User: The target is a DNA-binding CsgD family transcriptional regulator from Sphingomonas.

Target sequence: MNFYPNVRLTSREEEVCRLVIKGLSAAEIGHCLGISARTVDQHCNNVSLKLGSENRAHMVAHLLVRGLIVITTADL

Starting nanobody, numbered sequentially like the target: QVQLVESGGGLVQAGGSLRLSCAASGFTFSDSPMGWYRQAPGKQRELVAAISDDGGTFYADFVKGRFTISRGNAKNTVYLQMNSLSVEDTAVYYCATVLEDPRTGRYRMYWGQGTQVTVSS

Predicted structure:
């Protein structure tokens, strides 16, 4: 693993990111969490900026490799 | 067109201060996160500080309270106040945001051209 600065997710960012990893759309995540799809996108953008990820697929790779989100086969 | 233009870099002695500015255009600034990254020669680009659309801030551990990110939404500008600078802070500093790409509709990261900060001992 390359050196990466410590990044912390807010509680809401973590909730959103767990659902992104499961493949849900912003609209679906918003429905699950009781927030708008735009608010979901804002959380994703805040996370992507903190990680330095270039797109959503890259964001997911960073989340998993850095151990910010831990998943098992139950999450697939 | 998305544009991010950094300014305020330069040569400063250790212990000194600099204030970086990044003027943004081509997108709705108040809806977007803004951040500062830096890259020293031979090193990877690393996050320095970030500020969310609602004003929440995040700082890398090496900042140690020395830098402050802020945003002026009326001026479409993000700032980095850097105090107590040391030689280790020498780098090119980049302004960054995450937006939906207007050509493709996909979200991606956008970078400015960078401003050089050089701290002499």

Advisor: Every structure and every effect on binding described here is predicted by a model, not measured.

User: The first step is T97Y in the nanobody's CDR3, where threonine only grazes target L49. What happens?

Advisor: It ranks far worse than the starting design, which remains the parent. No reliable pose emerges; possibly there is no room for a tyrosine ring here.

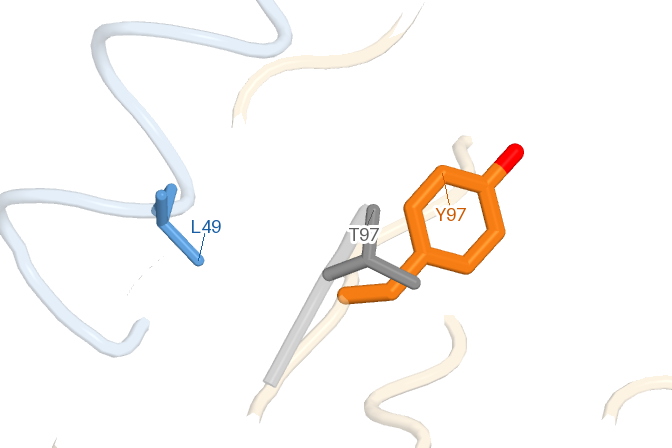
T97Y beside target L49, with the variant overlaid on the parent's pose, the old side chain gray, the new one orange and the target blue. The close-ups each come from a single predicted structure, whose polar contacts are dashed; only those that persist from model to model count as bonds in the text.

User: What about D31S, F58N and M109R together? In CDR1, D31 forms a salt bridge with target R38. CDR2's F58 lies against target V7, R8 and K50, and CDR3's M109 against target L49, G52 and E54.

Advisor: The trio ranks far worse and cannot be placed with confidence. Giving up a charge pair and two hydrophobic side chains is plausibly costly, but their shares cannot be separated.

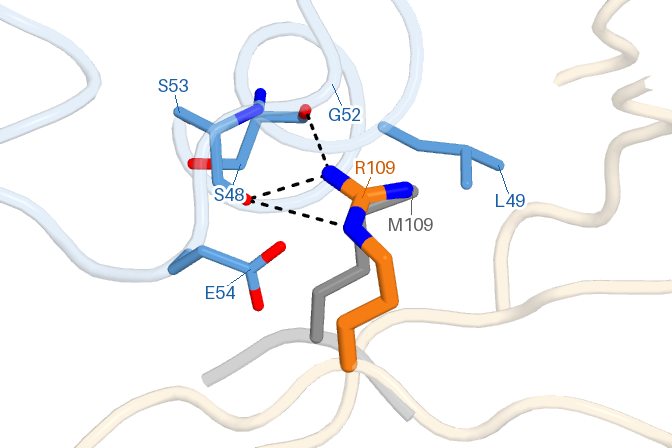
M109R with target L49, G52 and E54.

User: And P33N, S52Q and Y107V? P33 in CDR1 rests on target N45, N46 and L49, S52 in CDR2 brushes target N46, and Y107 in CDR3 leans on target N45 and R56.

Advisor: The ranking is about level, so the parent stays. N33 hydrogen-bonds to the backbone of target Q42, a residue that also bonds to the backbone of binder D31. Q52 meets target N46, while V107 keeps only target R56. Gains and losses may cancel.

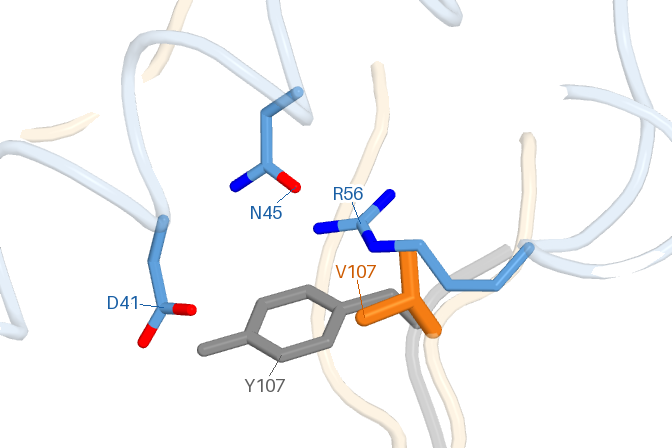
Y107V with target D41, N45 and R56.

User: How does S52G fare alone, given serine's light contact with target N46?

Advisor: It ranks worse, without a dependable pose. So faint a contact hardly explains that, though glycine might loosen CDR2.

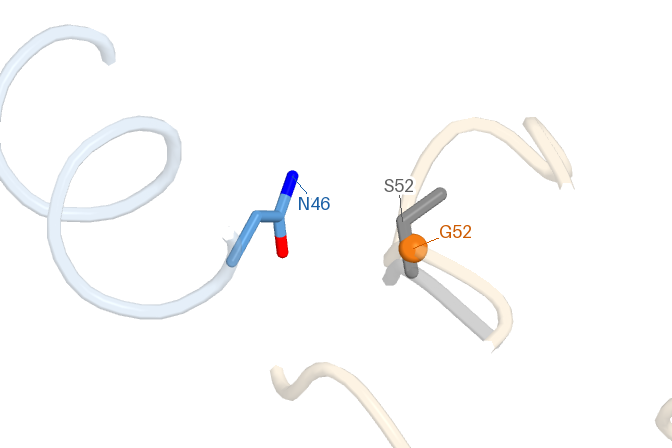
S52G beside target N46.

User: What does P33S do, replacing the proline against target N45, N46 and L49?

Advisor: This mutation ranks far worse, and its placement is uncertain. Serine probably supplies neither proline's packing surface nor the reach that asparagine has in the earlier combination.

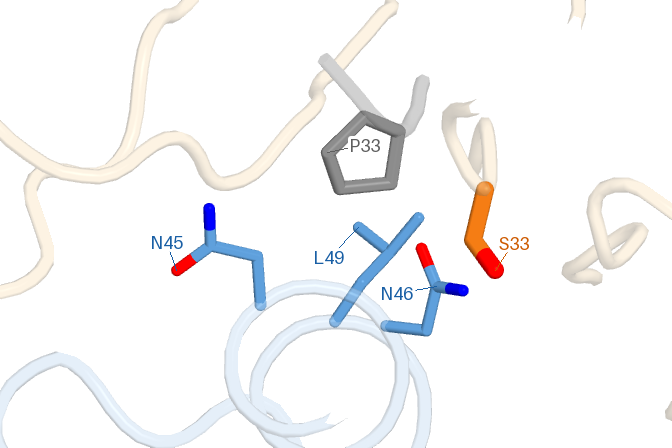
P33S with target N45, N46 and L49.

User: F58G removes the ring lying on target V7, R8 and K50. How does it compare?

Advisor: Far worse, with no trustworthy model of the complex. The ring likely provides important packing against the valine and the hydrocarbon stems of the two basic residues.

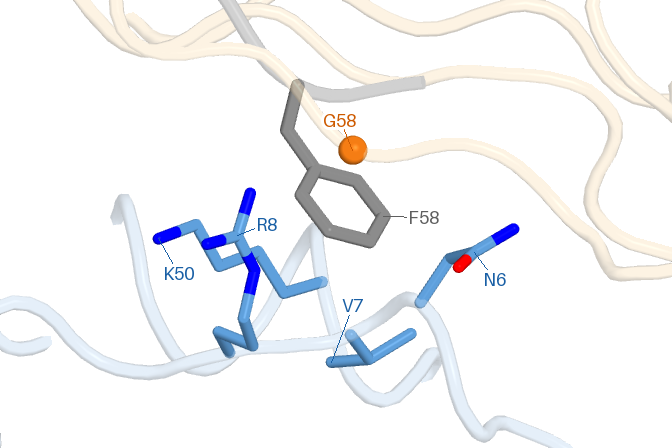
F58G with target N6, V7, R8 and K50.

User: What about Y107Q, at the tyrosine leaning on target N45 and R56?

Advisor: It ranks far better and becomes the parent. Q107 hydrogen-bonds to target N45, S48 and the backbone of R56. Elsewhere, binder D53 gains a hydrogen bond to target N46, and binder E100 one to target N45. An amide that both donates and accepts hydrogen bonds seems to suit this polar helical surface better than a bulky ring.

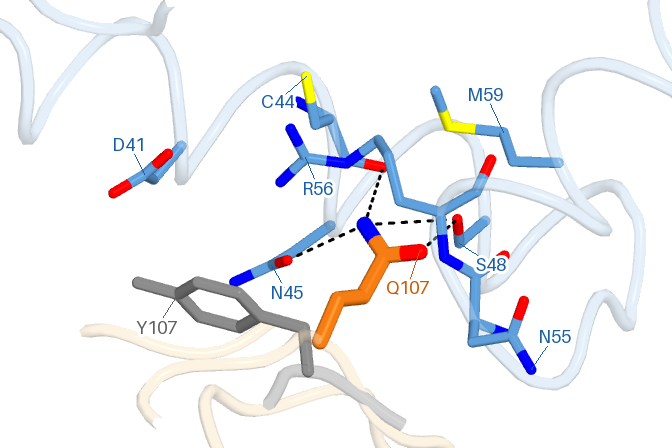
Y107Q with target N45, S48 and R56.

User: In CDR3, V98 sits against target N45, S48 and L49. What follows from V98H?

Advisor: The design ranks worse. Histidine hydrogen-bonds to target N45 and still contacts the other two, but binder Q107 loses its bonds to target S48 and the R56 backbone, engaging that arginine's side chain instead. Binder E100 also loses its bond to target N45. The larger residue apparently unsettles its neighbors.

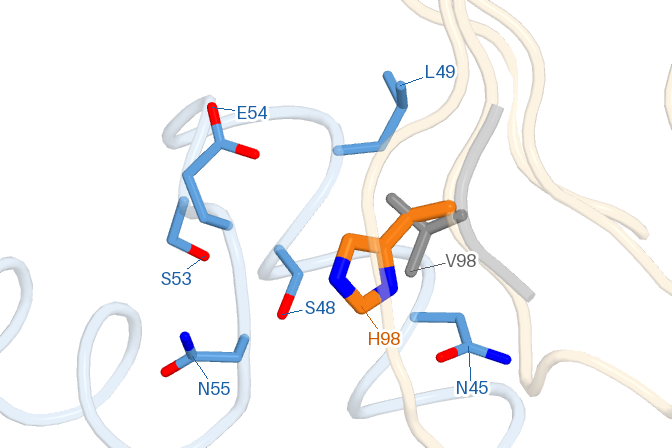
V98H with target N45, S48 and L49.

User: And V98F, replacing the same valine with a nonpolar ring?

Advisor: That also ranks worse. Phenylalanine keeps valine's contacts and reaches target N55, while binder M109 gains a backbone hydrogen bond with target E54. However, binder E100 and Q107 both lose their bonds to target N45. Both rings suggest that bulk here disturbs the surrounding polar network.

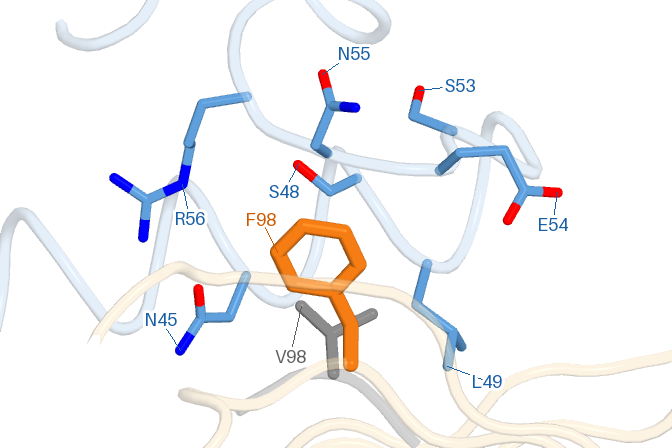
V98F with target N45, S48, L49 and N55.

User: E100 in CDR3 hydrogen-bonds to target N45 and lies near target D41, another negative charge. How does E100N do?

Advisor: It ranks better and is carried forward. N100 keeps the hydrogen bond and settles against target D41, probably because the neutral amide removes repulsion. Binder Q107 trades its bonds to target N45 and the R56 backbone for one to the R56 side chain, and binder M109 bonds backbone to backbone with target E54.

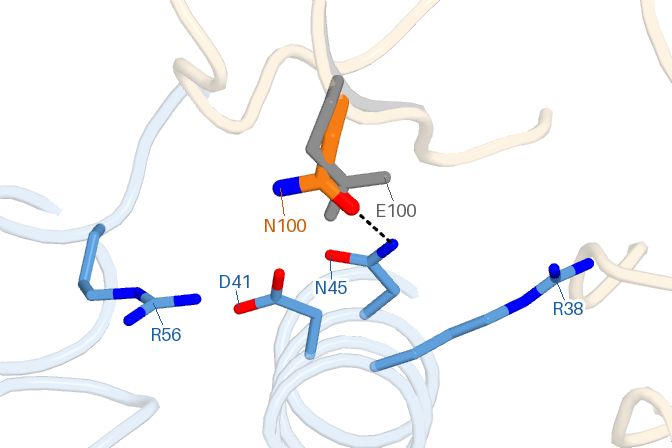
E100N with target D41 and N45.

User: The next step combines V98N, N100R and Q107K. V98 touches target N45, S48 and L49; N100 meets target D41 and N45; Q107 bonds to target S48 and R56. The result?

Advisor: It ranks far worse, and no convincing pose forms. Two added positive charges near target R56 could be responsible, as could losing valine's nonpolar surface.

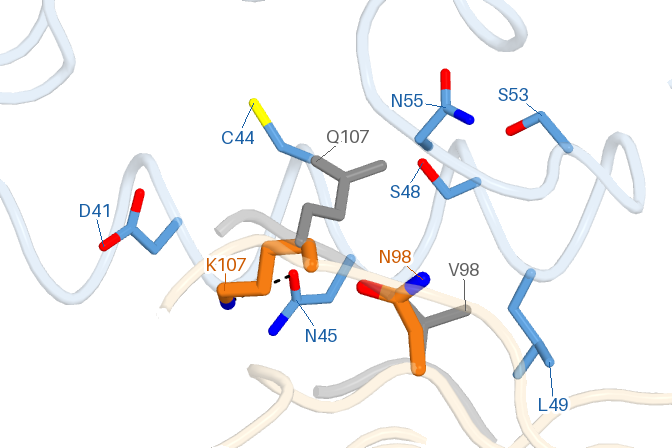
Q107K and V98N with target D41, N45, S48 and L49.

User: What about L99I in CDR3, where leucine only skims target N45?

Advisor: The ranking is essentially unchanged, and the parent keeps leucine. Isoleucine makes the same marginal contact, so the swap probably matters little to the interface.

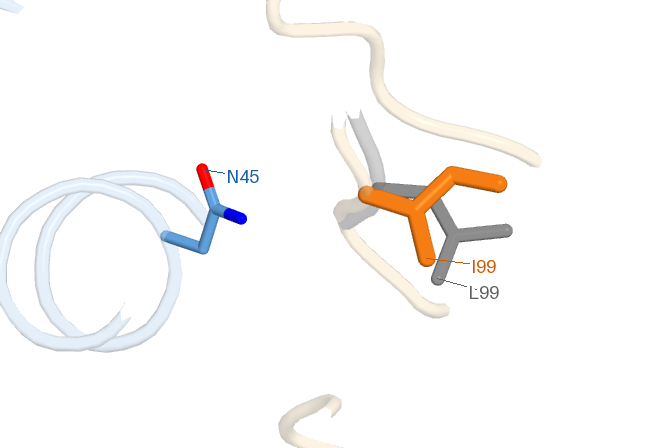
L99I beside target N45.

User: How about S32A, G56D and M109I? Neither S32 in CDR1 nor G56 in CDR2 touches the target consistently. M109 covers target L49, G52, S53 and E54, with that backbone bond to E54.

Advisor: This set ranks better, and all three mutations enter the parent. D56 forms a salt bridge with target R8, A32 still has no stable contact, and I109 retains only packing against target G52 and E54. The new charge pair is a plausible cause, but no variant isolates it.

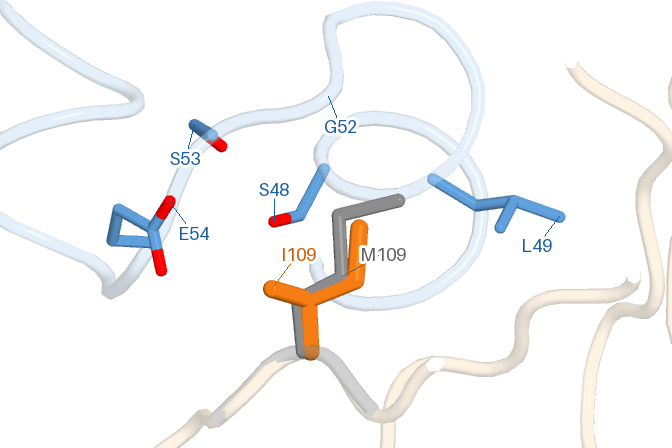
M109I with target L49, G52, S53 and E54.

User: Now take D56Q, N100Y and Q107T. The old residues engage target R8, target D41 and N45, and target S48 and R56, respectively. Where does that rank?

Advisor: Far worse than the parent. Q56 merely brushes target T10, Y100 finds no lasting partner, and T107 only grazes target N45, E54, N55 and R56. Binder D53 gains a hydrogen bond to target Q42, which seems too little to offset the polar contacts lost at all three sites.

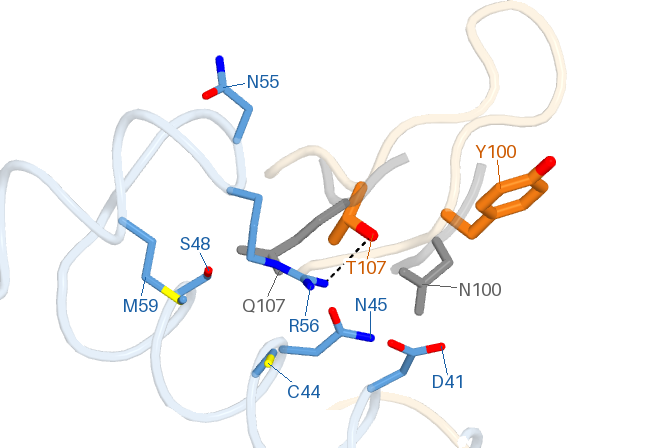
Q107T and N100Y with target D41, N45, S48 and R56.

User: What does Q107R do alone, in place of the glutamine bonded to target S48 and R56?

Advisor: It ranks far worse. Arginine forms a salt bridge with target D41, lies against target C44 and N45, and hydrogen-bonds to the latter. These contacts look attractive, yet the longer, charged side chain apparently cannot replace glutamine's fit between target S48 and R56.

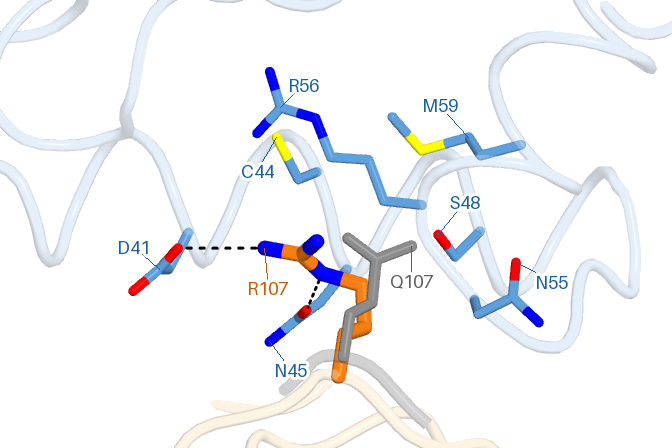
Q107R with target D41, C44, N45, S48 and R56.

User: And P33I, D56F and Q107D? P33 rests on target N45, N46 and L49, D56 pairs with target R8, and Q107 bonds to target S48 and R56.

Advisor: Together they rank far worse, leaving no credible pose to inspect. Phenylalanine cannot form the salt bridge, aspartate may be too short for glutamine's bonds, and isoleucine might reshape CDR1. Any of these could contribute.

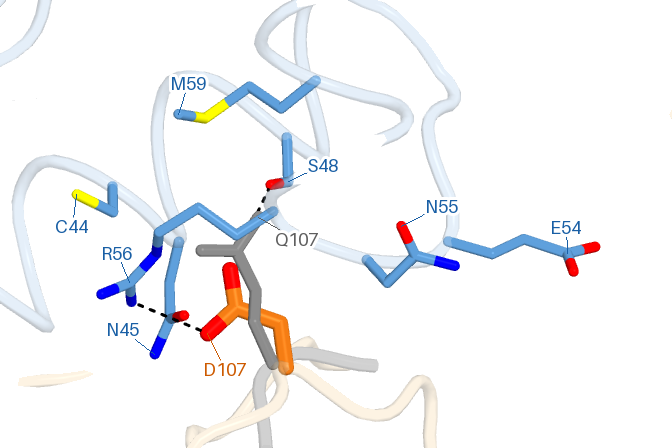
Q107D with target N45, S48 and R56.

User: What about D31T, P33Y and F58Q? D31 pairs with target R38, P33 has those same helix contacts, and F58 covers target N6, V7, R8 and K50.

Advisor: The combination ranks far worse, so the parent stands. T31 loses the salt bridge, Y33 contacts only target N46 and L49, and Q58 holds only target R8, through packing and a bond to its backbone. Binder Q107 reaches target C44, but binder N100 slips off target D41. Reduced packing and the missing charge pair may both matter.

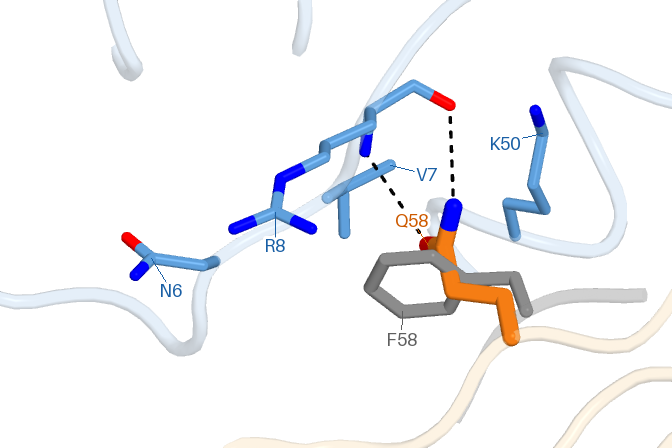
F58Q with target N6, V7, R8 and K50.

User: Which design ranks best overall?

Advisor: The one carrying S32A, G56D, E100N, Y107Q and M109I. It ranks far better than the start, and its interface is predicted with confidence.

Its sequence: QVQLVESGGGLVQAGGSLRLSCAASGFTFSDAPMGWYRQAPGKQRELVAAISDDGDTFYADFVKGRFTISRGNAKNTVYLQMNSLSVEDTAVYYCATVLNDPRTGRQRIYWGQGTQVTVSS

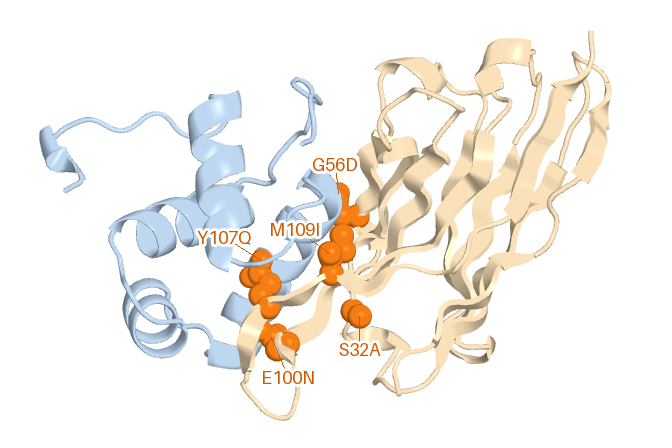
The final complex, with the target pale blue, the binder pale orange and side chains that differ from the start as orange spheres.

User: What does this target want from a binder?

Advisor: The predictions favor neutral amides in CDR3: above all glutamine at 107, bonding to target S48 and R56, and asparagine at 100, beside target D41 and N45. They also favor compact nonpolar residues, P33 and V98, against the target helix bearing N45 and L49, and an aromatic ring at 58 over target V7, R8 and K50.

Aspartates at binder positions 31 and 56 pair with target R38 and R8, and a hydrophobic residue at 109 covers target G52 and E54, although these positions change only in combinations. The binder's framework residues Y37, Q44 and L47 add contacts whose importance is untested.

The predictions disfavor rings at binder positions 97 and 98, serine at 33, glycine at 52 or 58, an acid at 100, and arginine at 107. Extra contacts are not expected to strengthen binding when they displace the hydrogen bonds around target N45, S48 and R56.